The target is a bacterial YdhG-like domain-containing protein.

Target sequence: MPRTARREVSTGGAASVGDPAVRAVIDATPQPARDRLLALRALILETADATPGVGRIEETLKWGQPSYLTPETRSGTTIRIDTVRDEPGRVALYVHCQTRLIDRFRELYPDDLSFEGNRAVLLGADAPLPEAPLRHCIGLALTYHAEKKRR

Starting minibinder: QEEPYSREELRELYGEMASDIAYRFQRLVSSGKSSPEERRRFLEEARIEIEEFLRAVRRYEAAQ

Folding the sequences together gives this model.
Amino acid sequence: MPRTARREVSTGGAASVGDPAVRAVIDATPQPARDRLLALRALILETADATPGVGRIEETLKWGQPSYLTPETRSGTTIRIDTVRDEPGRVALYVHCQTRLIDRFRELYPDDLSFEGNRAVLLGADAPLPEAPLRHCIGLALTYHAEKKRR
Amino acid sequence: QEEPYSREELRELYGEMASDIAYRFQRLVSSGKSSPEERRRFLEEARIEIEEFLRAVRRYEAAQ
């Protein structure tokens, strides 16, 4: 039975304060992918905390994937993270294809990030995560709807 | 989060839900090797997504 509790994850604390079902998925992930998922998670939560108008992040599982929503403000589109099938150690960040955010990310960071189709930012298995490009892309996702309304 | 979604927001939510379900179904049938557990999980996840969307629609209708 998955845990039903919704958890605040943006407030700093000694222990990770997140969805137990997400924690279980991450804990079950073999290294080195587990640490890379944790790094992506940290970037998402840090970016949310640093970005005005995002508010509380909800962490939950959707389709078995750790997912990050902005239910308080509705400022952003859902971000999901996962491992890549048949590529040990490789992880990805996903956004909904209808946002066309992957096209924007591809234009902004053609050399720093890799992409798959219209849904995924793919991250290399052996390299450190490219933090500055990722923080920017995450910020665009977390403010997607808010920015769309201003147009 | 308790406020009804606007018409535009519902259109976005529908698009996201439909796209996710279609993508997941396509992956399920394309493999030719889906297990009973994978098929059951797909149905359960799709049900959750559809029910969340229908709740959003009902709240919109109630607010009209």
């Amino acid at each position: 039975m998955p845990r039903t509790a919704r958890r605040e994850v943006s407030t700093g604390g000694a222990a990770s304060v997140g969805d137990p079902a997400v924690r279980a998925v991450i804990d079950a992930t073999p290294q080195p992918a587990r640490d890379r998922l944790l790094a992506l998670r940290a970037l998402i939560l840090e970016t949310a905390d640093a970005t005005p108008g995002v508010g509380r992040i909800e962490e939950t599982l959707k389709w078995g994937q750790p997912s990050y929503l902005t239910p308080e403000t509705r400022s952003g589109t859902t971000i999901r993270i996962d491992t890549v099938r048949d590529e040990p150690g490789r992880v990805a960040l996903y956004v909904h294809c209808q946002t066309r955010l992957i096209d924007r990310f591809r234009e902004l960071y053609p050399d720093d990030l890799s992409f798959e189709g219209n849904r995924a930012v793919l991250l290399g298995a052996d390299a450190p995560l490219p933090e500055a490009p990722l923080r920017h892309c995450i910020g665009l996702a977390l403010t997607y709807h808010a920015e769309k309304k201003r147009r | 989060q308790e406020e009804p979604y606007s018409r535009e927001e519902l259109r976005e939510l529908y698009g996201e839900m439909a796209s996710d379900i279609a993508y997941r179904f396509q992956r399920l049938v394309s493999s030719g090797k889906s297990s009973p557990e994978e098929r059951r999980r797909f149905l359960e996840e799709a049900r959750i997504e559809i029910e969340e969307f229908l709740r959003a629609v009902r709240r919109y209708e109630a607010a009209q």

All structures here are predictions, and the binding outcomes were computed from them rather than measured.

## Variant 1: E16S and E45W

With E16S and E45W, predicted binding deteriorated sharply. In the starting binder, Glu16 on helix 1 hydrogen-bonded to target Thr77 and rested against target His96, while Glu45 on helix 2 hydrogen-bonded to the backbone of target Trp63. The variant could not be placed reliably, so either loss may have mattered. The starting design remained the current lead.

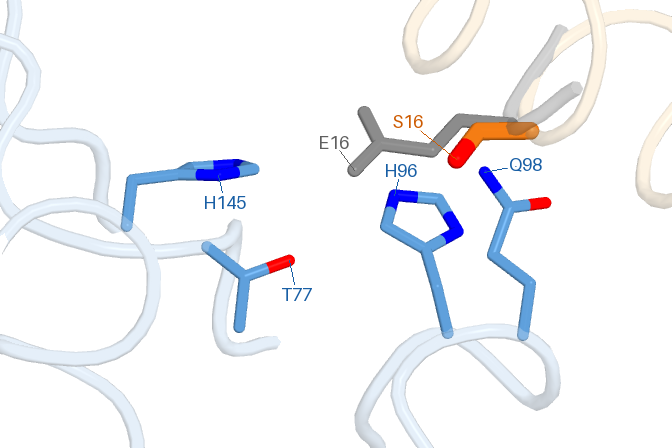
E16S laid onto the earlier pose, with the old side chain gray, the new one orange, and target Thr77, His96, Gln98 and His145 blue. Throughout, dashed lines are the polar contacts of just the one model drawn; the text follows the consensus of the predictions, so the two can differ.

## Variant 2: E2V and E12N

E2V with E12N improved predicted affinity, and both edits were carried forward. The binder's new Val2, in the N-terminal loop, only grazed target Arg74. On helix 1, Asn12 still lay against target His145 but gave up glutamate's salt bridge to target Lys148. Among other shifts, binder Glu16 gained a hydrogen bond to the backbone of target Thr78, so the helix may have settled more favorably.

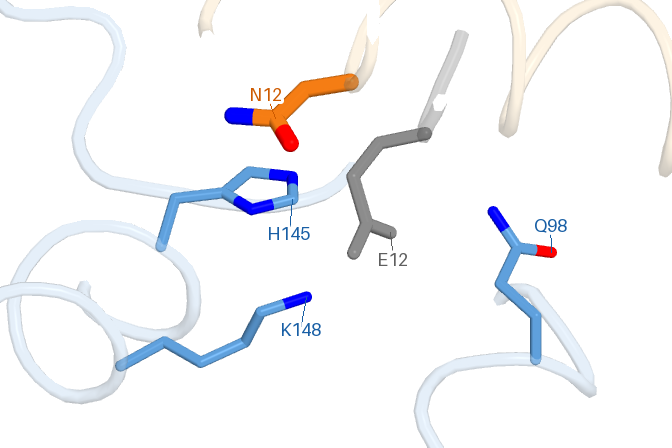
E12N beside target Gln98, His145 and Lys148.

## Variant 3: V2D and A46W

Against the current lead, V2D with A46W roughly tied on predicted affinity and was not kept. Binder Asp2 formed a salt bridge with target Arg56 and leaned on target Pro71. On helix 2, the bulky Trp46 engaged target Trp63 as faintly as alanine had. Contacts were also traded elsewhere, so gains and losses may have cancelled.

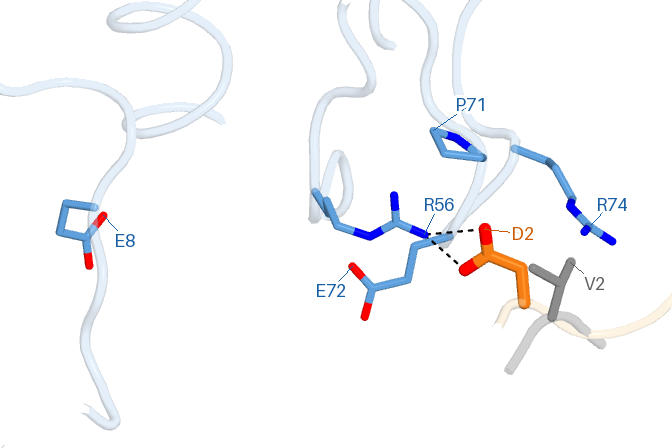
V2D with target Arg56, Pro71 and Arg74.

## Variant 4: E16L and S19W

After E16L and S19W, expected binding was greatly reduced. On the current lead's helix 1, Glu16 hydrogen-bonded to target Thr77 and Thr78, and Ser19 to target His96 and Arg119. No dependable complex emerged for the variant, plausibly because large hydrophobic side chains suit this polar patch poorly.

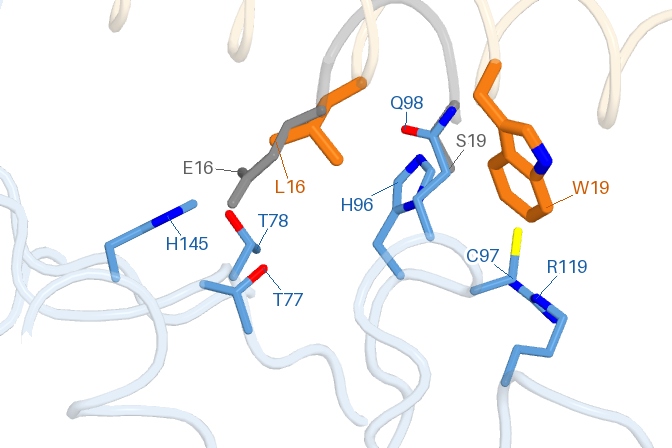
E16L and S19W with target Thr77, Thr78, His96 and Arg119.

## Variant 5: E16A, Y23F, E44D and E52L

With E16A, Y23F, E44D and E52L, modelled binding moved steeply downward. Binder Ala16 still touched target His96, but a methyl group cannot hydrogen-bond to the target's threonines. Further along helix 1, Phe23 only skimmed target Arg119, where tyrosine had packed. On helix 2, Asp44 made no lasting contact and Leu52 just brushed target Lys62. The lost hydrogen bonds seem the likeliest cause.

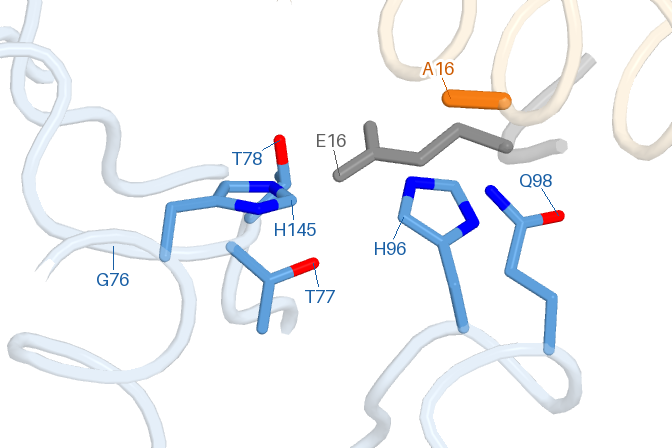
E16A facing target Thr77, Thr78 and His96.

## Variant 6: Y5S and E45I

For the variant with Y5S and E45I, computed binding deteriorated badly. Tyr5 in the binder's loop had lain against target Arg74, and binder Glu45 had both packed against target Trp63 and hydrogen-bonded to its backbone. Serine offers little packing surface and isoleucine has no polar group, but the variant's placement was too uncertain to test either explanation.

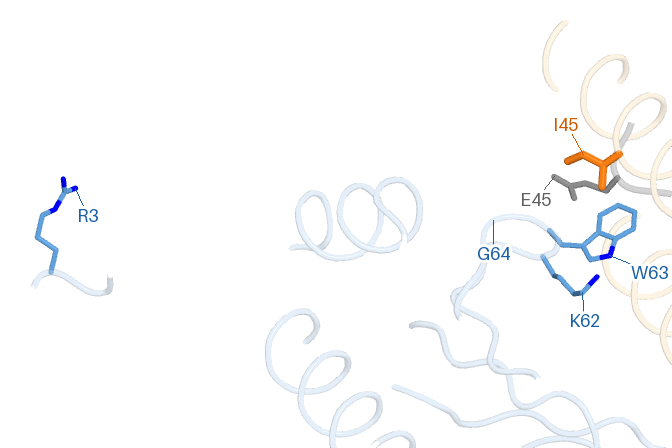
E45I near target Lys62, Trp63 and Gly64.

## Variant 7: E3P and S19G

E3P with S19G raised predicted affinity, and both joined the current lead. Binder Pro3 kept the backbone hydrogen bond that glutamate had made to target Arg74, and its ring may have stiffened the loop. Binder Gly19 lost serine's hydrogen bonds to target His96 and Arg119, which were apparently dispensable. The contacts alone do not explain the gain.

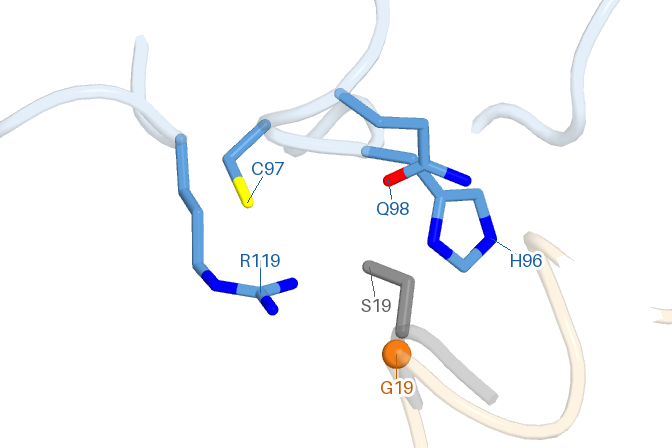
S19G beside target His96, Gln98 and Arg119.

## Variant 8: V2E and Y5P

The V2E and Y5P variant finished about level with the current lead on predicted affinity and was set aside. Binder Glu2 gained a salt bridge to target Arg74 but sat near the similarly charged target Glu58. Binder Pro5 still packed against that arginine, while neighboring Pro4 lost its backbone hydrogen bond to it. These costs may have offset the new attraction.

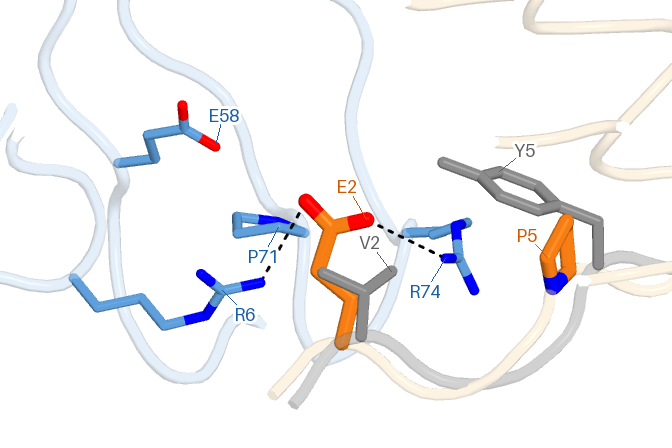
V2E and Y5P with target Glu58, Pro71 and Arg74.

## Variant 9: E16H and E49N

Binding after E16H and E49N was predicted to be much weaker. Binder His16 stayed against target His96 but lost the hydrogen bonds to target Thr77 and Thr78. On helix 2, Glu49 had hydrogen-bonded to target Trp63 and paired with target Arg80, whereas the shorter, neutral Asn49 hardly reached the tryptophan. Either helix's loss could have contributed.

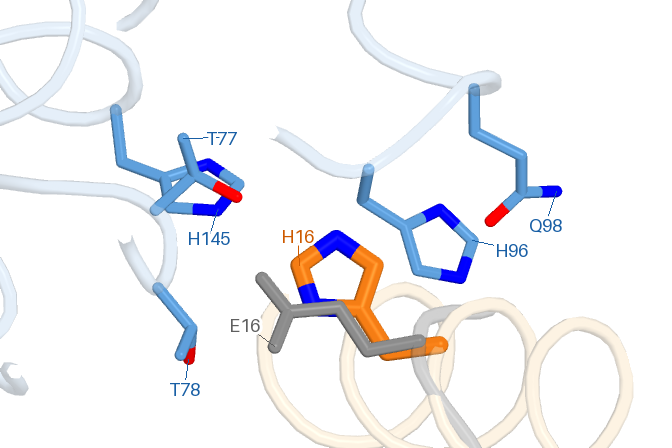
E16H among target Thr77, Thr78 and His96.

## Variant 10: Y5D, D20L, A46F and E52D

Y5D, D20L, A46F and E52D sent modelled binding far below the current lead. On helix 1, Asp20 had formed a salt bridge with target Arg80 and a hydrogen bond with target His96, which leucine's side chain cannot do. The other edits removed a ring from beside target Arg74, added bulk near target Trp63 and shortened the acid paired with target Lys62. With no trustworthy structure, the cause stayed unresolved.

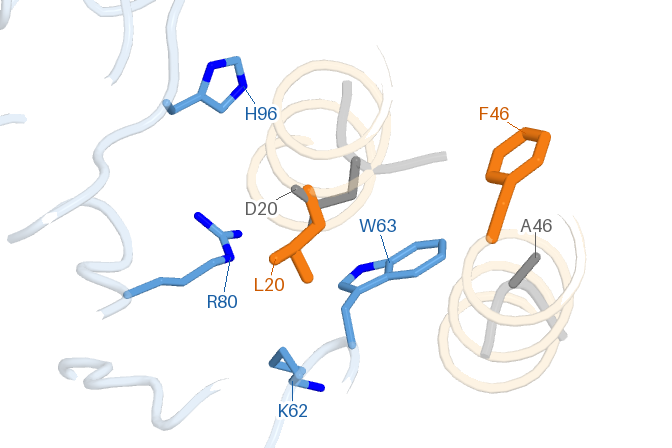
D20L and A46F with target Lys62, Trp63, Arg80 and His96.

## Variant 11: E16S and Y23D

With E16S and Y23D, predicted binding worsened greatly. Binder Asp23 added a salt bridge to target Arg119, where tyrosine had only packed. Binder Ser16 hydrogen-bonded to target His96 but no longer to target Thr77 or Thr78. This suggests that polarity is not enough at position 16, and that glutamate's reach or charge matters.

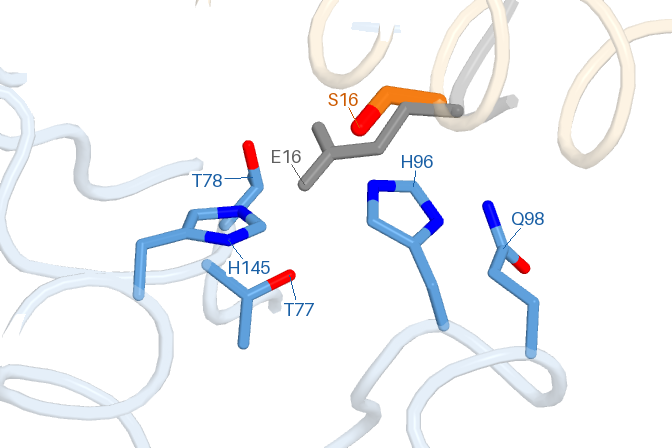
E16S near target Thr77, Thr78 and His96.

## Variant 12: E9Q and E49D

E9Q with E49D left predicted affinity about as it was, and the current lead stood. On helix 1, Gln9 replaced a salt bridge to target Arg74 with a hydrogen bond. Binder Asp49 kept the hydrogen bond to target Trp63, losing the packing there and the salt bridge to target Arg80. Neither charge pair appeared essential.

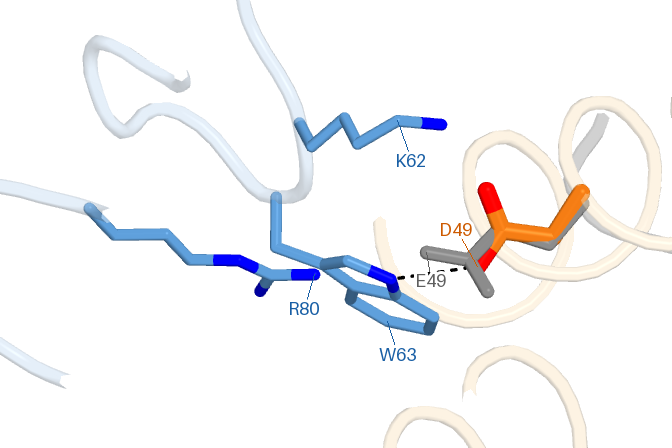
E49D beside target Lys62, Trp63 and Arg80.

## Variant 13: E16V and I21L

Against the current lead, E16V with I21L lost on predicted affinity. Binder Val16 dropped the hydrogen bonds to target Thr77 and Thr78, though its backbone found target Gln98. Leu21, also on helix 1, packed against target Trp63, which isoleucine had only grazed. These additions may explain why the decline was milder than in earlier variants that replaced Glu16.

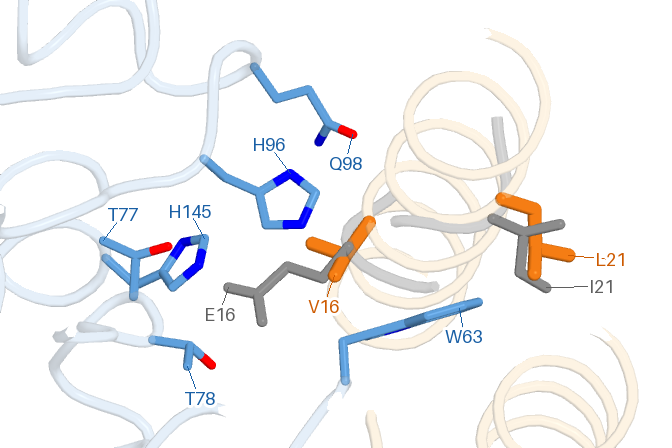
E16V and I21L with target Trp63, Thr77, Thr78 and Gln98.

## Variant 14: Y5W, E9Q, Y23H and R24H

After Y5W, E9Q, Y23H and R24H, expected binding improved, and all four edits were kept. Binder Trp5 and His23 preserved the tyrosines' packing against target Arg74 and Arg119, respectively, and binder Gln9 again traded a salt bridge for a hydrogen bond. On helix 1, His24 stayed against target Trp63, shedding arginine's hydrogen bond to target Gln65 and its positive charge near target Arg80. Relief of that repulsion is a plausible benefit, though no edit was tested alone.

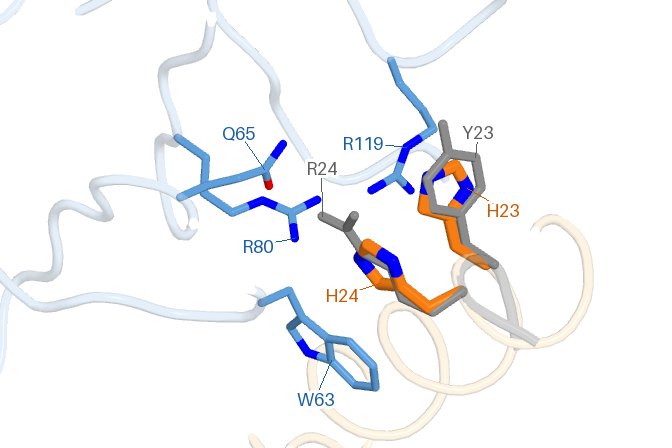
R24H and Y23H with target Trp63, Gln65, Arg80 and Arg119.

## Variant 15: H23Y and A56L

With H23Y and A56L, modelled binding fell steeply. Binder Tyr23 rested on target Arg119 as histidine had, and position 56 on helix 2 had no stable target contact before or after. Elsewhere, binder Glu16 lost its hydrogen bonds to target Thr78, and binder Arg27 approached the similarly charged target Arg85. Those shifts may have hurt, but how the edits caused them is unclear.

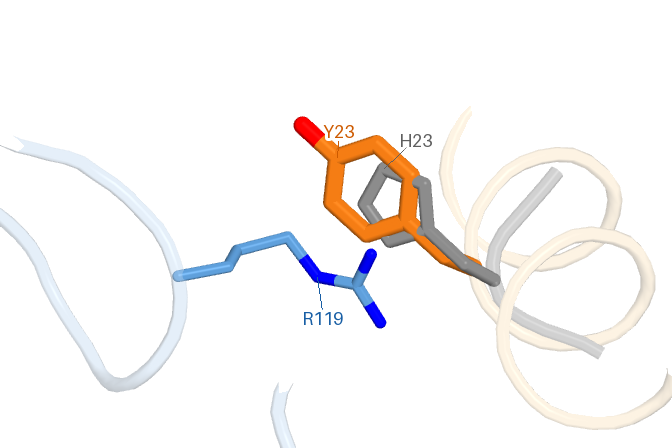
H23Y beside target Arg119.

## Variant 16: H23Y and I48K

For H23Y with I48K, predicted binding stayed essentially unchanged, and neither edit was adopted. Binder Tyr23 again lay against target Arg119, while Lys48 on helix 2, like isoleucine, made no lasting contact. Tyrosine thus seemed tolerable, so the previous drop more likely involved A56L, alone or in combination.

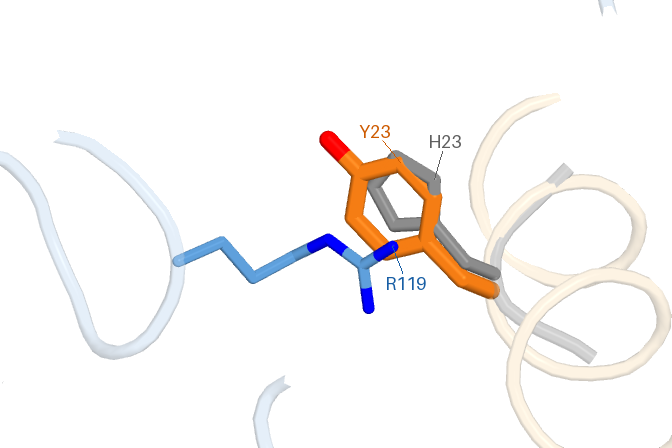
H23Y with target Arg119.

## Variant 17: G15D, E16R, I21L and F42A

G15D, E16R, I21L and F42A severely weakened predicted affinity. Binder Gly15 had made a backbone hydrogen bond to target Gln98, and Phe42 on helix 2 had packed against target Trp63, which binder Ile21 only brushed. The variant had no convincing position on the target. Crowding at position 15, charge reversal at 16 and the missing ring at 42 are all possible causes.

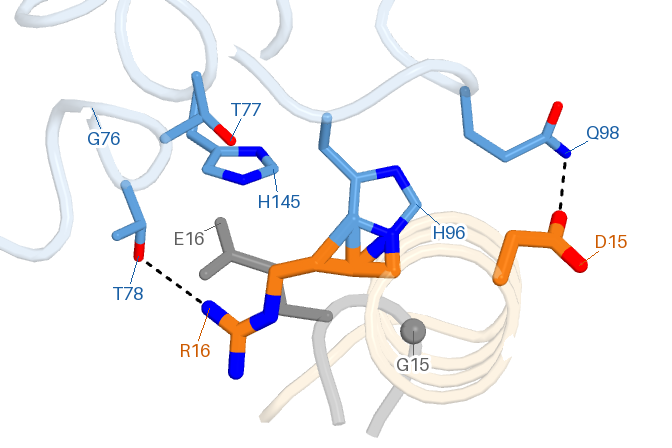
E16R and G15D near target Thr77, Thr78, His96 and Gln98.

## What this target wants

The best design was variant 14, predicted to bind far better than the start. It carried E2V, E3P, Y5W, E9Q, E12N, S19G, Y23H and R24H.

Final sequence: QVPPWSREQLRNLYGEMAGDIAHHFQRLVSSGKSSPEERRRFLEEARIEIEEFLRAVRRYEAAQ

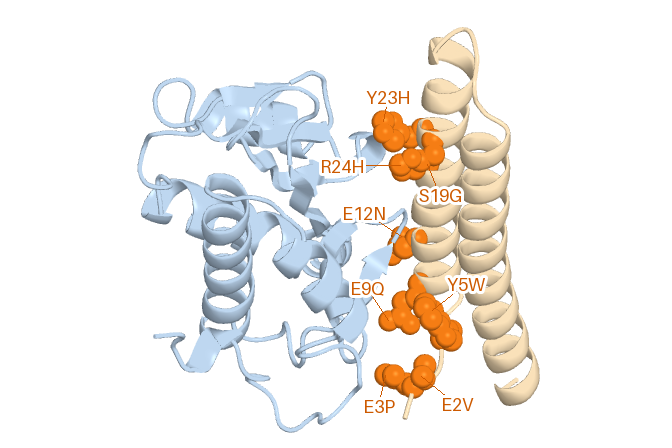
The final complex, with the target pale blue, the binder pale orange and side chains that differ from the start as orange spheres.

The predictions most consistently favor glutamate at binder position 16, reaching target Thr77 and Thr78. Every variant that replaced it fared worse, although each carried other edits too. Nearby, binder Asn12 and the Gly15 backbone hydrogen-bonded to target His145 and Gln98, respectively.

Around target Trp63, they favor a mix of rings and acids: binder His24 and Phe42 for packing, and Glu45 and Glu49 for hydrogen bonds as well, with aspartate apparently tolerated at 49. Binder Asp20 and Glu52 supplied negative partners for target Arg80 and Lys62, and a ring at binder position 23 suited target Arg119. At target Arg74, the favored arrangement combined backbone hydrogen bonds from binder Pro3 and Pro4, packing from Trp5 and a polar side chain at position 9.

The predictions argue against hydrophobic replacements for the binder's acids at 16, 20 and 45 and, more tentatively, against positive charge near target Arg80. They give little reason to add salt bridges at the expense of the hydrogen bonds made by binder Glu16.